# Designing a minibinder against a Bradyrhizobium tetratricopeptide repeat protein

The target is a tetratricopeptide repeat protein from Bradyrhizobium.

Target sequence: MAAHEYLMGRAAETEGHILEALRLSPRDIVAHVWMHYVGAAKMLLGADAEAAGWLRRSIEANRNFSLAHFWLASALGLLGALDEARTAAKAGLALDPDFTIRRVRSTRRGNHPKVLAGRARLCEGLRMAGVPEG

Starting binder sequence: MSIEDRILDLFERLIDVVETDDSEEFERLYDELDRLVDEFFDEARRRSGNKLLVDFMKFLVKGNMRFGKDFGERQYFEVARNAFIVPVLSQ

Computed backbone of the complex, before any changes:
């Protein structure tokens, strides 16, 4: 099962109950992770505007998770919001200066066809956002 | 060693290898971790008065493990481990 399919099956239906239960835990670790997870999955399914909304909320909960900035940059790039995309890419690069599109494209791990398609989409948005090819 | 300790050990070993060329070691560790996480959450679900929370925590941990595998980024395994340690082990 591709990661985005796994993610999209349950998350939105139970959000209110789950967020309340998680309020009683270390919320910043779980909250930003959850919001990033939903945002990335939405983007892999082509819902880029919705993804950007979730990714911004993830960053508000934890500004130091560099991958959230790169996913946001990609979503904004795919939406054509190029000035905002470049700003998000710069924020990601400030946290991880060695990040490149090649690093994402060249991973040896995810070879499922739906994962490959999703990574290609992520990489295209990163290119539009001005992330170095590497 | 408890199942929890075995899971935490596997997370640390995966974090060490996920960005390396050792794909055989990665896959072996990932498959073992995936199996143990399922076993842990299956037992947690049987014992829980809040099965919805247990199901959500399982999805969160396993979803980030899957992202770590699919994107080859150790940060996803780090966040999965942290999501396992804090809300699961402190409850």
């Amino acid at each position: 099962m591709a990661a985005h399919e796994y993610l999209m099956g349950r998350a939105a239906e139970t959000e209110g109950h789950i967020l309340e239960a998680l309020r009683l835990s270390p919320r910043d670790i779980v909250a930003h992770v959850w919001m990033h997870y939903v945002g990335a999955a939405k983007m892999l399914l082509g819902a880029d505007a919705e993804a950007a909304g979730w990714l911004r909320r993830s960053i508000e909960a934890n500004r130091n998770f560099s991958l959230a900035h790169f996913w946001l940059a990609s979503a904004l790039g795919l939406l054509g919001a190029l000035d905002e995309a470049r700003t998000a890419a710069k924020a990601g690069l400030a946290l991880d200066p060695d990040f490149t599109i090649r690093r994402v494209r060249s991973t040896r791990r995810g070879n499922h066809p739906k994962v490959l398609a999703g990574r290609a989409r992520l990489c295209e948005g990163l290119r539009m956002a001005g992330v170095p090819e590497g | 060693m408890s199942i929890e300790d075995r899971i935490l050990d596997l997370f640390e070993r995966l974090i060490d290898v996920v960005e390396t060329d050792d794909s055989e070691e990665f896959e072996r560790l990932y498959d073992e971790l995936d199996r143990l996480v399922d076993e842990f959450f299956d037992e947690a679900r049987r014992r829980s008065g809040n099965k919805l929370l247990v199901d959500f925590m399982k999805f969160l941990v396993k979803g980030n493990m899957r992202f770590g595998k699919d994107f080859g980024e150790r940060q996803y395994f780090e966040v999965a481990r942290n999501a396992f340690i804090v809300p699961v082990l402190s409850q």

All structures and binding effects described here are predicted by computation, and none is measured.

## Round 1: D70→P

Swapping D70→P in the binder's third helix gives a design predicted to bind far worse than the start, our first baseline. The aspartate rests against target V115 and shares a backbone hydrogen bond with target R119. With proline, the binder has no reliable placement. Proline lacks the amide hydrogen that helical bonding needs, so it may distort this stretch of backbone. D70 stays.

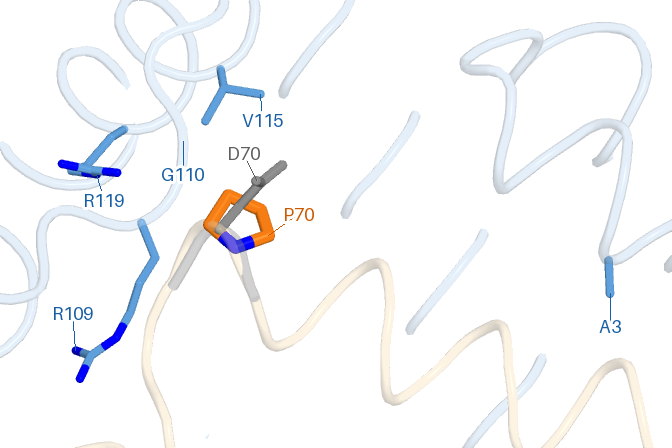
D70→P near target A3, R109, G110, V115 and R119, with the old side chain gray, the new one orange and target residues blue. In every panel, a dashed line is a polar contact in that particular model; the text goes by what most predictions agree on, which may be fewer bonds.

## Round 2: F56→E

With F56→E, also in helix 3, predicted binding is far worse. The phenylalanine lies against target I18 and W34, whereas the variant cannot be positioned with confidence. Glutamate probably pays heavily for shedding water beside these nonpolar side chains, and it offers no ring to cover them. The swap is dropped.

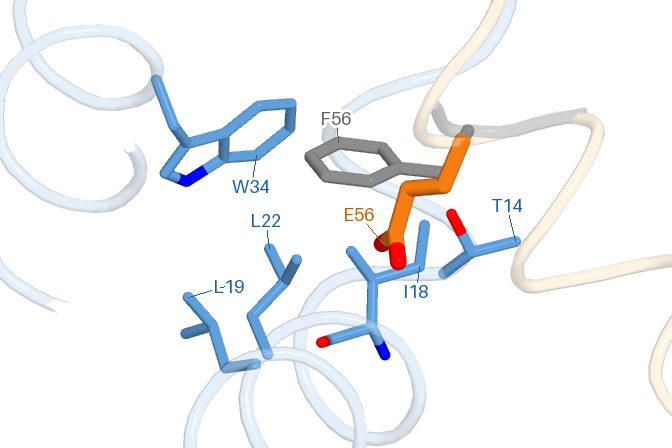
F56→E, overlaid on the baseline pose, near target I18, L22 and W34.

## Round 3: G63→L

The helix 3 swap G63→L is predicted to bind much worse. Glycine only grazes target Y37, which might suggest room to grow, yet leucine leaves the binding mode uncertain. A position with little contact can still matter because it is small: glycine may let the helix approach closely. The baseline keeps it.

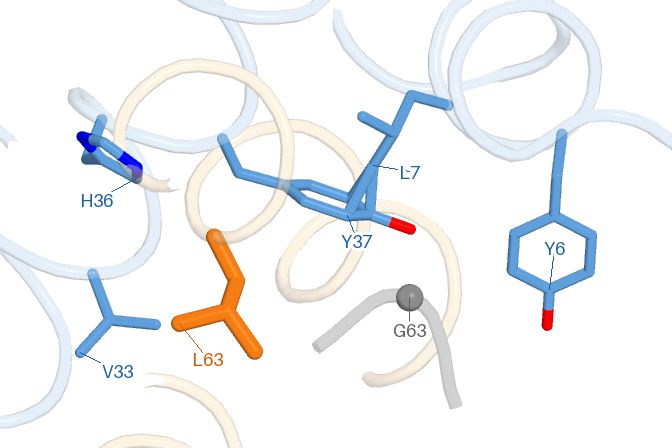
G63→L, overlaid on the baseline pose, near target V33, H36 and Y37.

## Round 4: D21→F

D21→F, in the loop after the binder's first helix, is predicted to bind about as well as the baseline. Aspartate lies against target R108 and forms a salt bridge with it. Phenylalanine loses the bridge but keeps the contact, and a ring against arginine may compensate for the missing charge pair. With no gain, D21 stays.

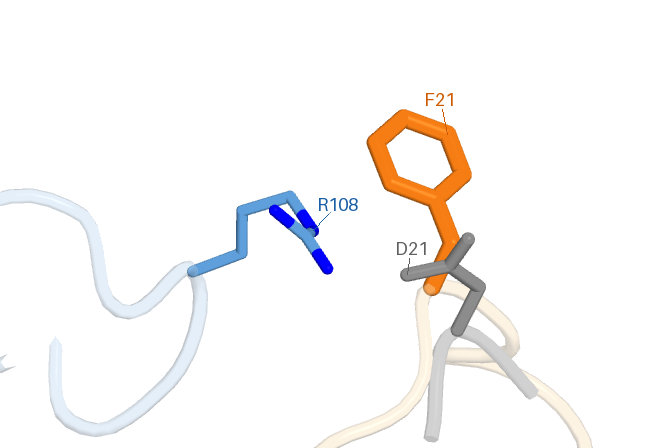
D21→F beside target R108.

## Round 5: T20→R, L53→Y and F67→V

Together, T20→R, L53→Y and F67→V make predicted binding far worse, and none is kept. In the baseline, loop residue T20 has a backbone hydrogen bond with target R109. On helix 3, L53 brushes target A21 and F67 meets target A3 and A40. The variant's placement is unresolved. Repulsion between arginines, crowding by tyrosine and valine's short reach are all plausible causes, but this round cannot separate them.

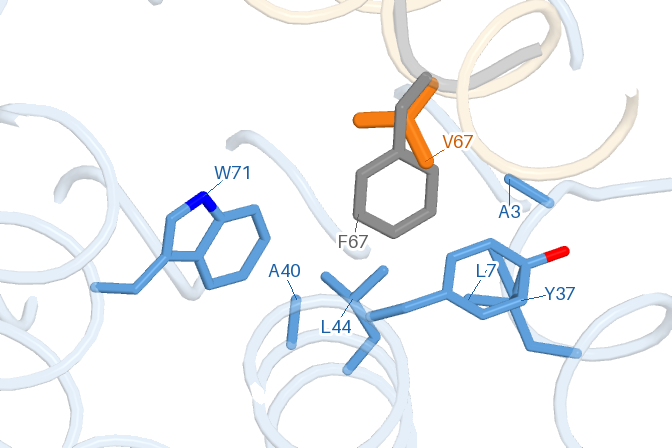
F67→V, overlaid on the baseline pose, near target A3, Y37 and A40.

## Round 6: F56→N and F71→L

A binder carrying F56→N and F71→L is predicted to bind far worse. These rings sit well apart on helix 3: F56 covers target I18 and W34, while F71 nestles among target W71, R119 and L122. Without them, no dependable complex emerges. Asparagine probably suits the nonpolar patch poorly, echoing round 2, so the separate cost of leucine at 71 is unknown. Both phenylalanines remain.

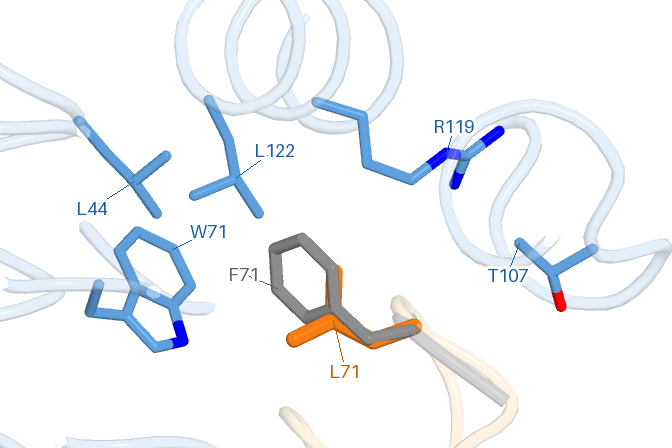
F71→L, overlaid on the baseline pose, near target W71, R119 and L122.

## Round 7: L52→E and L60→E

The pair L52→E and L60→E, both in helix 3, is predicted to bind much worse and is discarded. Binder L52 contacts target H17, and L60 sits against target V33 and W34. Where the glutamates would lie is uncertain. Burying a charge at 60 is a likely penalty, though the swap at 52 may contribute.

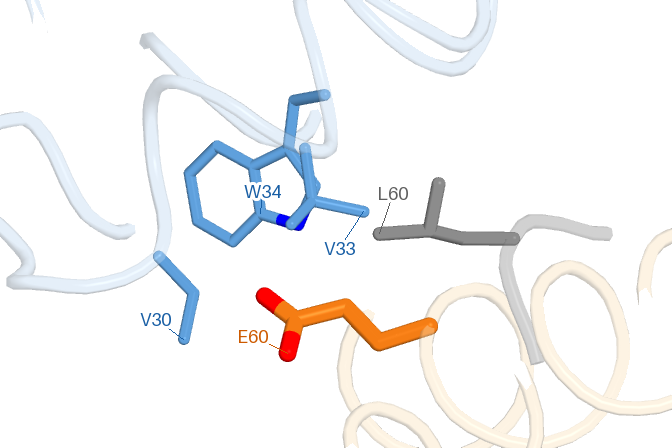
L60→E near target V30, V33 and W34.

## Round 8: Y76→A

Predicted binding is far worse after Y76→A in the binder's fourth helix. Tyrosine does two jobs here, hydrogen bonding with target H36 and W71 while fitting against target H36, F65 and L67. Alanine has neither the hydroxyl nor the ring, which probably explains why the variant finds no convincing fit. Y76 is retained.

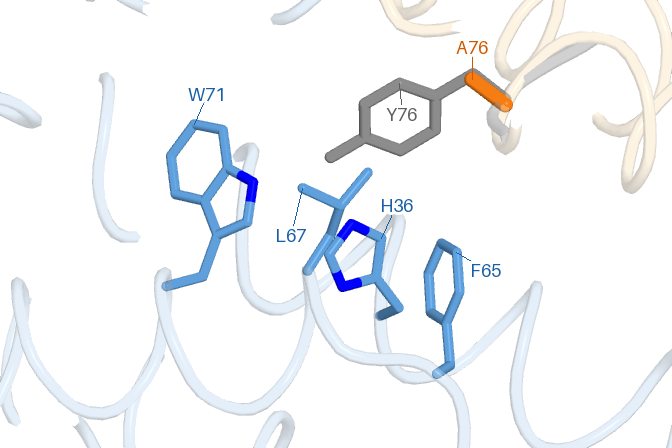
Y76→A, overlaid on the baseline pose, among target H36, F65, L67 and W71.

## Round 9: F56→L and F59→S

Combining F56→L with F59→S gives a design predicted to bind worse, so the baseline stands. F56 contacts target I18 and W34, and F59, a helical turn away, contacts target Y6 and R10. The new arrangement is uncertain, but the loss is milder than in the earlier rounds involving F56. Leucine may preserve some nonpolar contact, although the accompanying serine clouds that comparison.

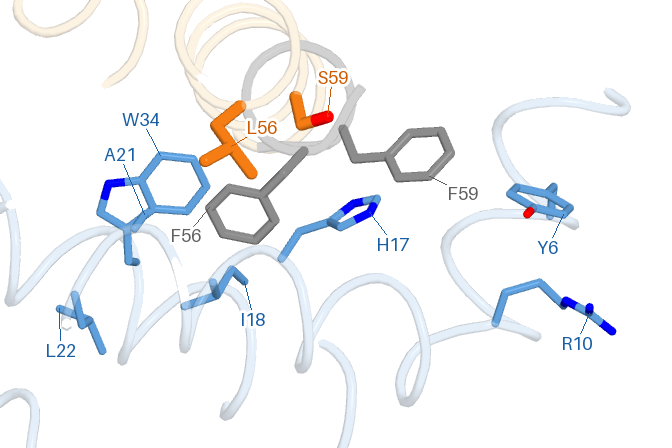
F56→L and F59→S near target Y6, R10, I18 and W34.

## Round 10: N64→T

With N64→T in helix 3, the design is predicted to bind better and becomes the baseline. Both side chains only skim target V33. The binder shifts on the target, and its Q75 loses contact with target F65. Threonine's methyl group may suit the nonpolar neighborhood, but the contacts do not explain the gain.

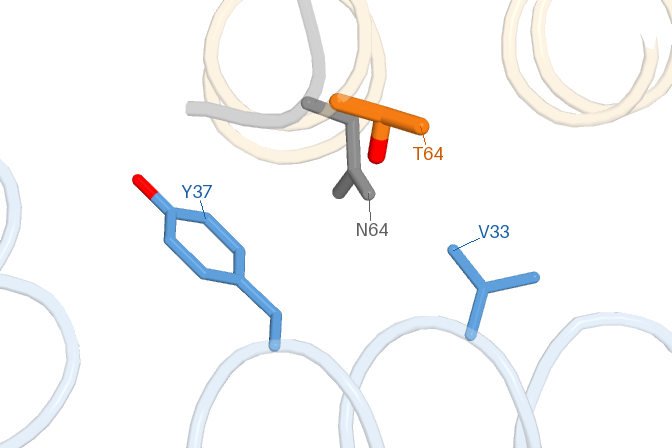
N64→T beside target V33 and Y37.

## Round 11: D70→K

Adding D70→K to the new baseline makes predicted binding far worse. Aspartate's contact with target V115 and backbone hydrogen bond with target R119 give way to a poorly defined complex. Lysine is longer and positively charged, and either property could be unwelcome on this arginine-rich part of the target. The swap is set aside.

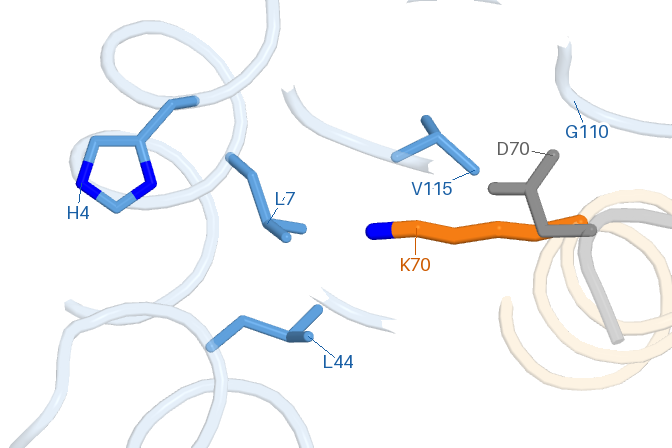
D70→K near target L44, G110 and V115.

## Round 12: T20→D and D70→R

T20→D with D70→R is predicted to bind far worse, and neither is carried forward. The original residues make backbone hydrogen bonds with target R109 and R119, respectively, and the variant cannot be placed reliably. The result fits the idea that a long, positive side chain is unsuitable at 70, but T20→D could share the blame.

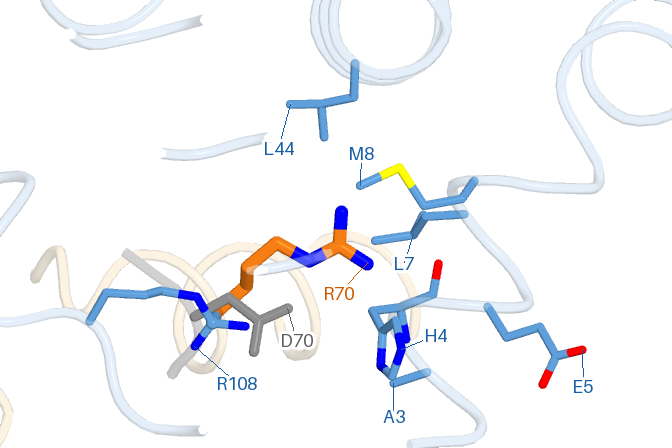
D70→R near target H4, L7, L44 and R108.

## Round 13: S23→D, D70→N and A83→V

The triple swap S23→D, D70→N and A83→V is predicted to bind far better, and all three enter the baseline. In helix 2, serine 23 scarcely reaches target R108 and R109, whereas aspartate forms salt bridges with both. In helix 4, alanine 83 lightly touches target V30, while the larger valine settles against target V33. N70 preserves aspartate's contacts with target V115 and R119.

Elsewhere, binder D21 gains a backbone hydrogen bond with target R108, T64 closes onto target V33, and Q75 regains target F65. Charge pairing and fuller nonpolar contact are plausible sources of the gain, but this round isolates neither.

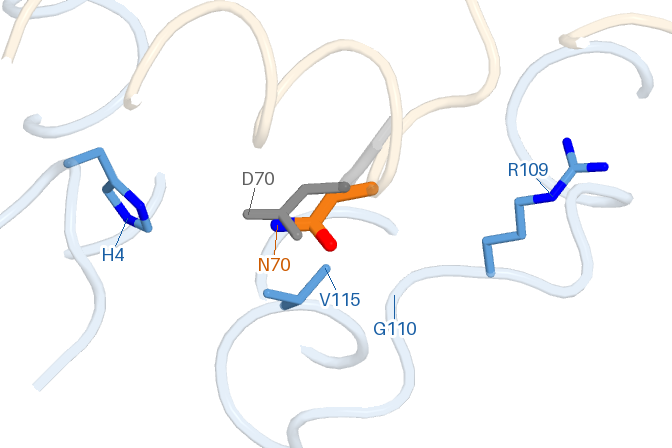
D70→N near target H4, R109, G110 and V115.

## Round 14: F71→N and E73→D

After F71→N and E73→D, the design is predicted to bind far worse. In the baseline, F71 fits among target L44, W71, R119 and L122, while loop residue E73 touches target L67 and forms a salt bridge with target R103. The variant yields no trustworthy arrangement. Asparagine probably leaves the ring's site underfilled, and aspartate may be too short for the bridge. Both swaps are dropped.

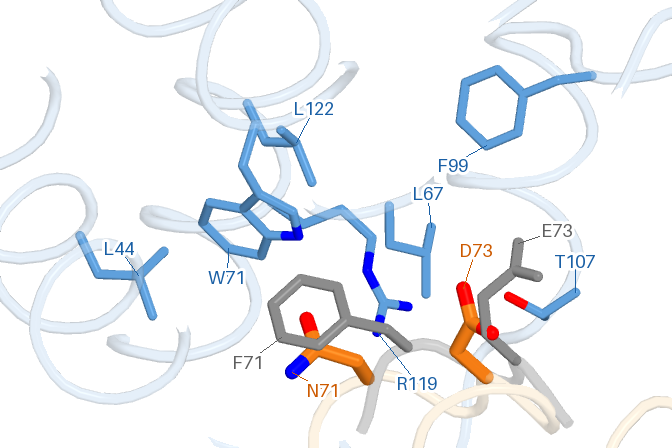
F71→N and E73→D near target L44, L67, W71, R119 and L122.

## Round 15: F67→L and V79→A

F67→L together with V79→A is predicted to bind better, and the pair joins the baseline. At binder position 67, phenylalanine contacts target Y37 and A40, while leucine keeps only Y37. Alanine at 79 retains valine's contacts with target V33 and F65, and binder F59 gains contact with target L7. Smaller side chains may let the helices seat more comfortably, though neither swap can be credited alone.

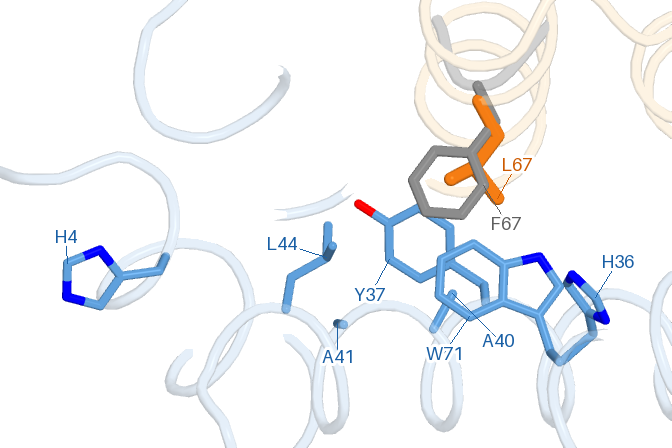
F67→L near target Y37, A40 and L44.

## Round 16: N70→D

N70→D leaves predicted binding about the same, so N70 stays. Aspartate keeps the contact with target V115 and the backbone hydrogen bond with target R119, and also reaches target G110. Meanwhile, binder T20 loses its bond with target R109, F56 loses target I18, and F59 loses target L7. The tie suggests that negative charge is optional at 70, and that the gain in round 13 owes more to the other two swaps.

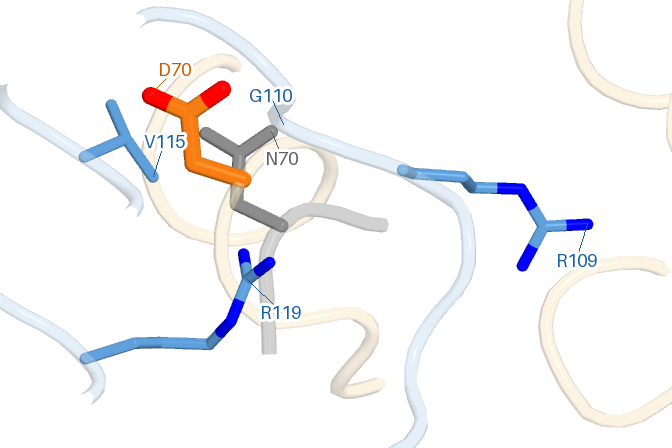
N70→D near target R109, G110, V115 and R119.

## The resulting design

The best design overall comes from round 15 and is predicted to bind far better than the start, with a confidently modelled interface. It carries S23→D, N64→T, F67→L, D70→N, V79→A and A83→V.

Final binder sequence: MSIEDRILDLFERLIDVVETDDDEEFERLYDELDRLVDEFFDEARRRSGNKLLVDFMKFLVKGTMRLGKNFGERQYFEAARNVFIVPVLSQ

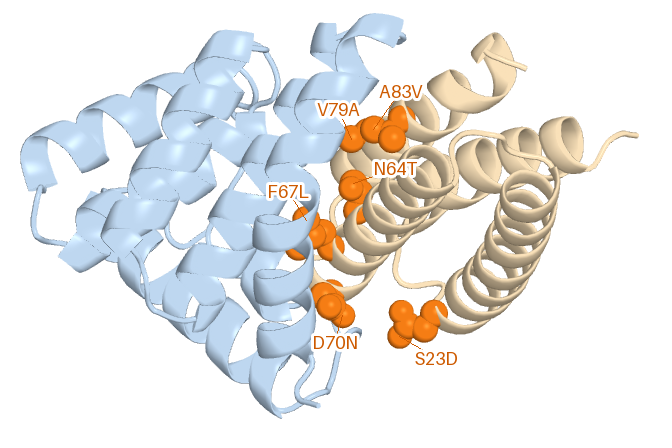
The whole final complex, with the target pale blue, the binder pale orange and side chains that differ from the start as orange spheres.

## What this target wants from a binder

The predictions favor a largely nonpolar face on binder helices 3 and 4. F56, F59 and L60 gather around target W34, F71 fills the site beside target W71 and L122, and Y76 supplies a ring plus hydrogen bonds to target H36 and W71. Of these, only F56 and Y76 are tested singly. Between the rings, more modest side chains are favored: glycine at 63, threonine at 64, leucine at 67 paired with alanine at 79, and valine at 83.

Around that face, the favored designs answer target arginines with acids, pairing binder D23 with target R108 and R109, and binder E73 with target R103. Binder position 70 does about equally well with asparagine or aspartate, both short and polar.

In the binder, the predictions argue against proline or a long positive side chain at 70, bulk at 63, charged or small polar residues on the nonpolar patch around 56 and 60, and removal of the rings at 56, 71 and 76.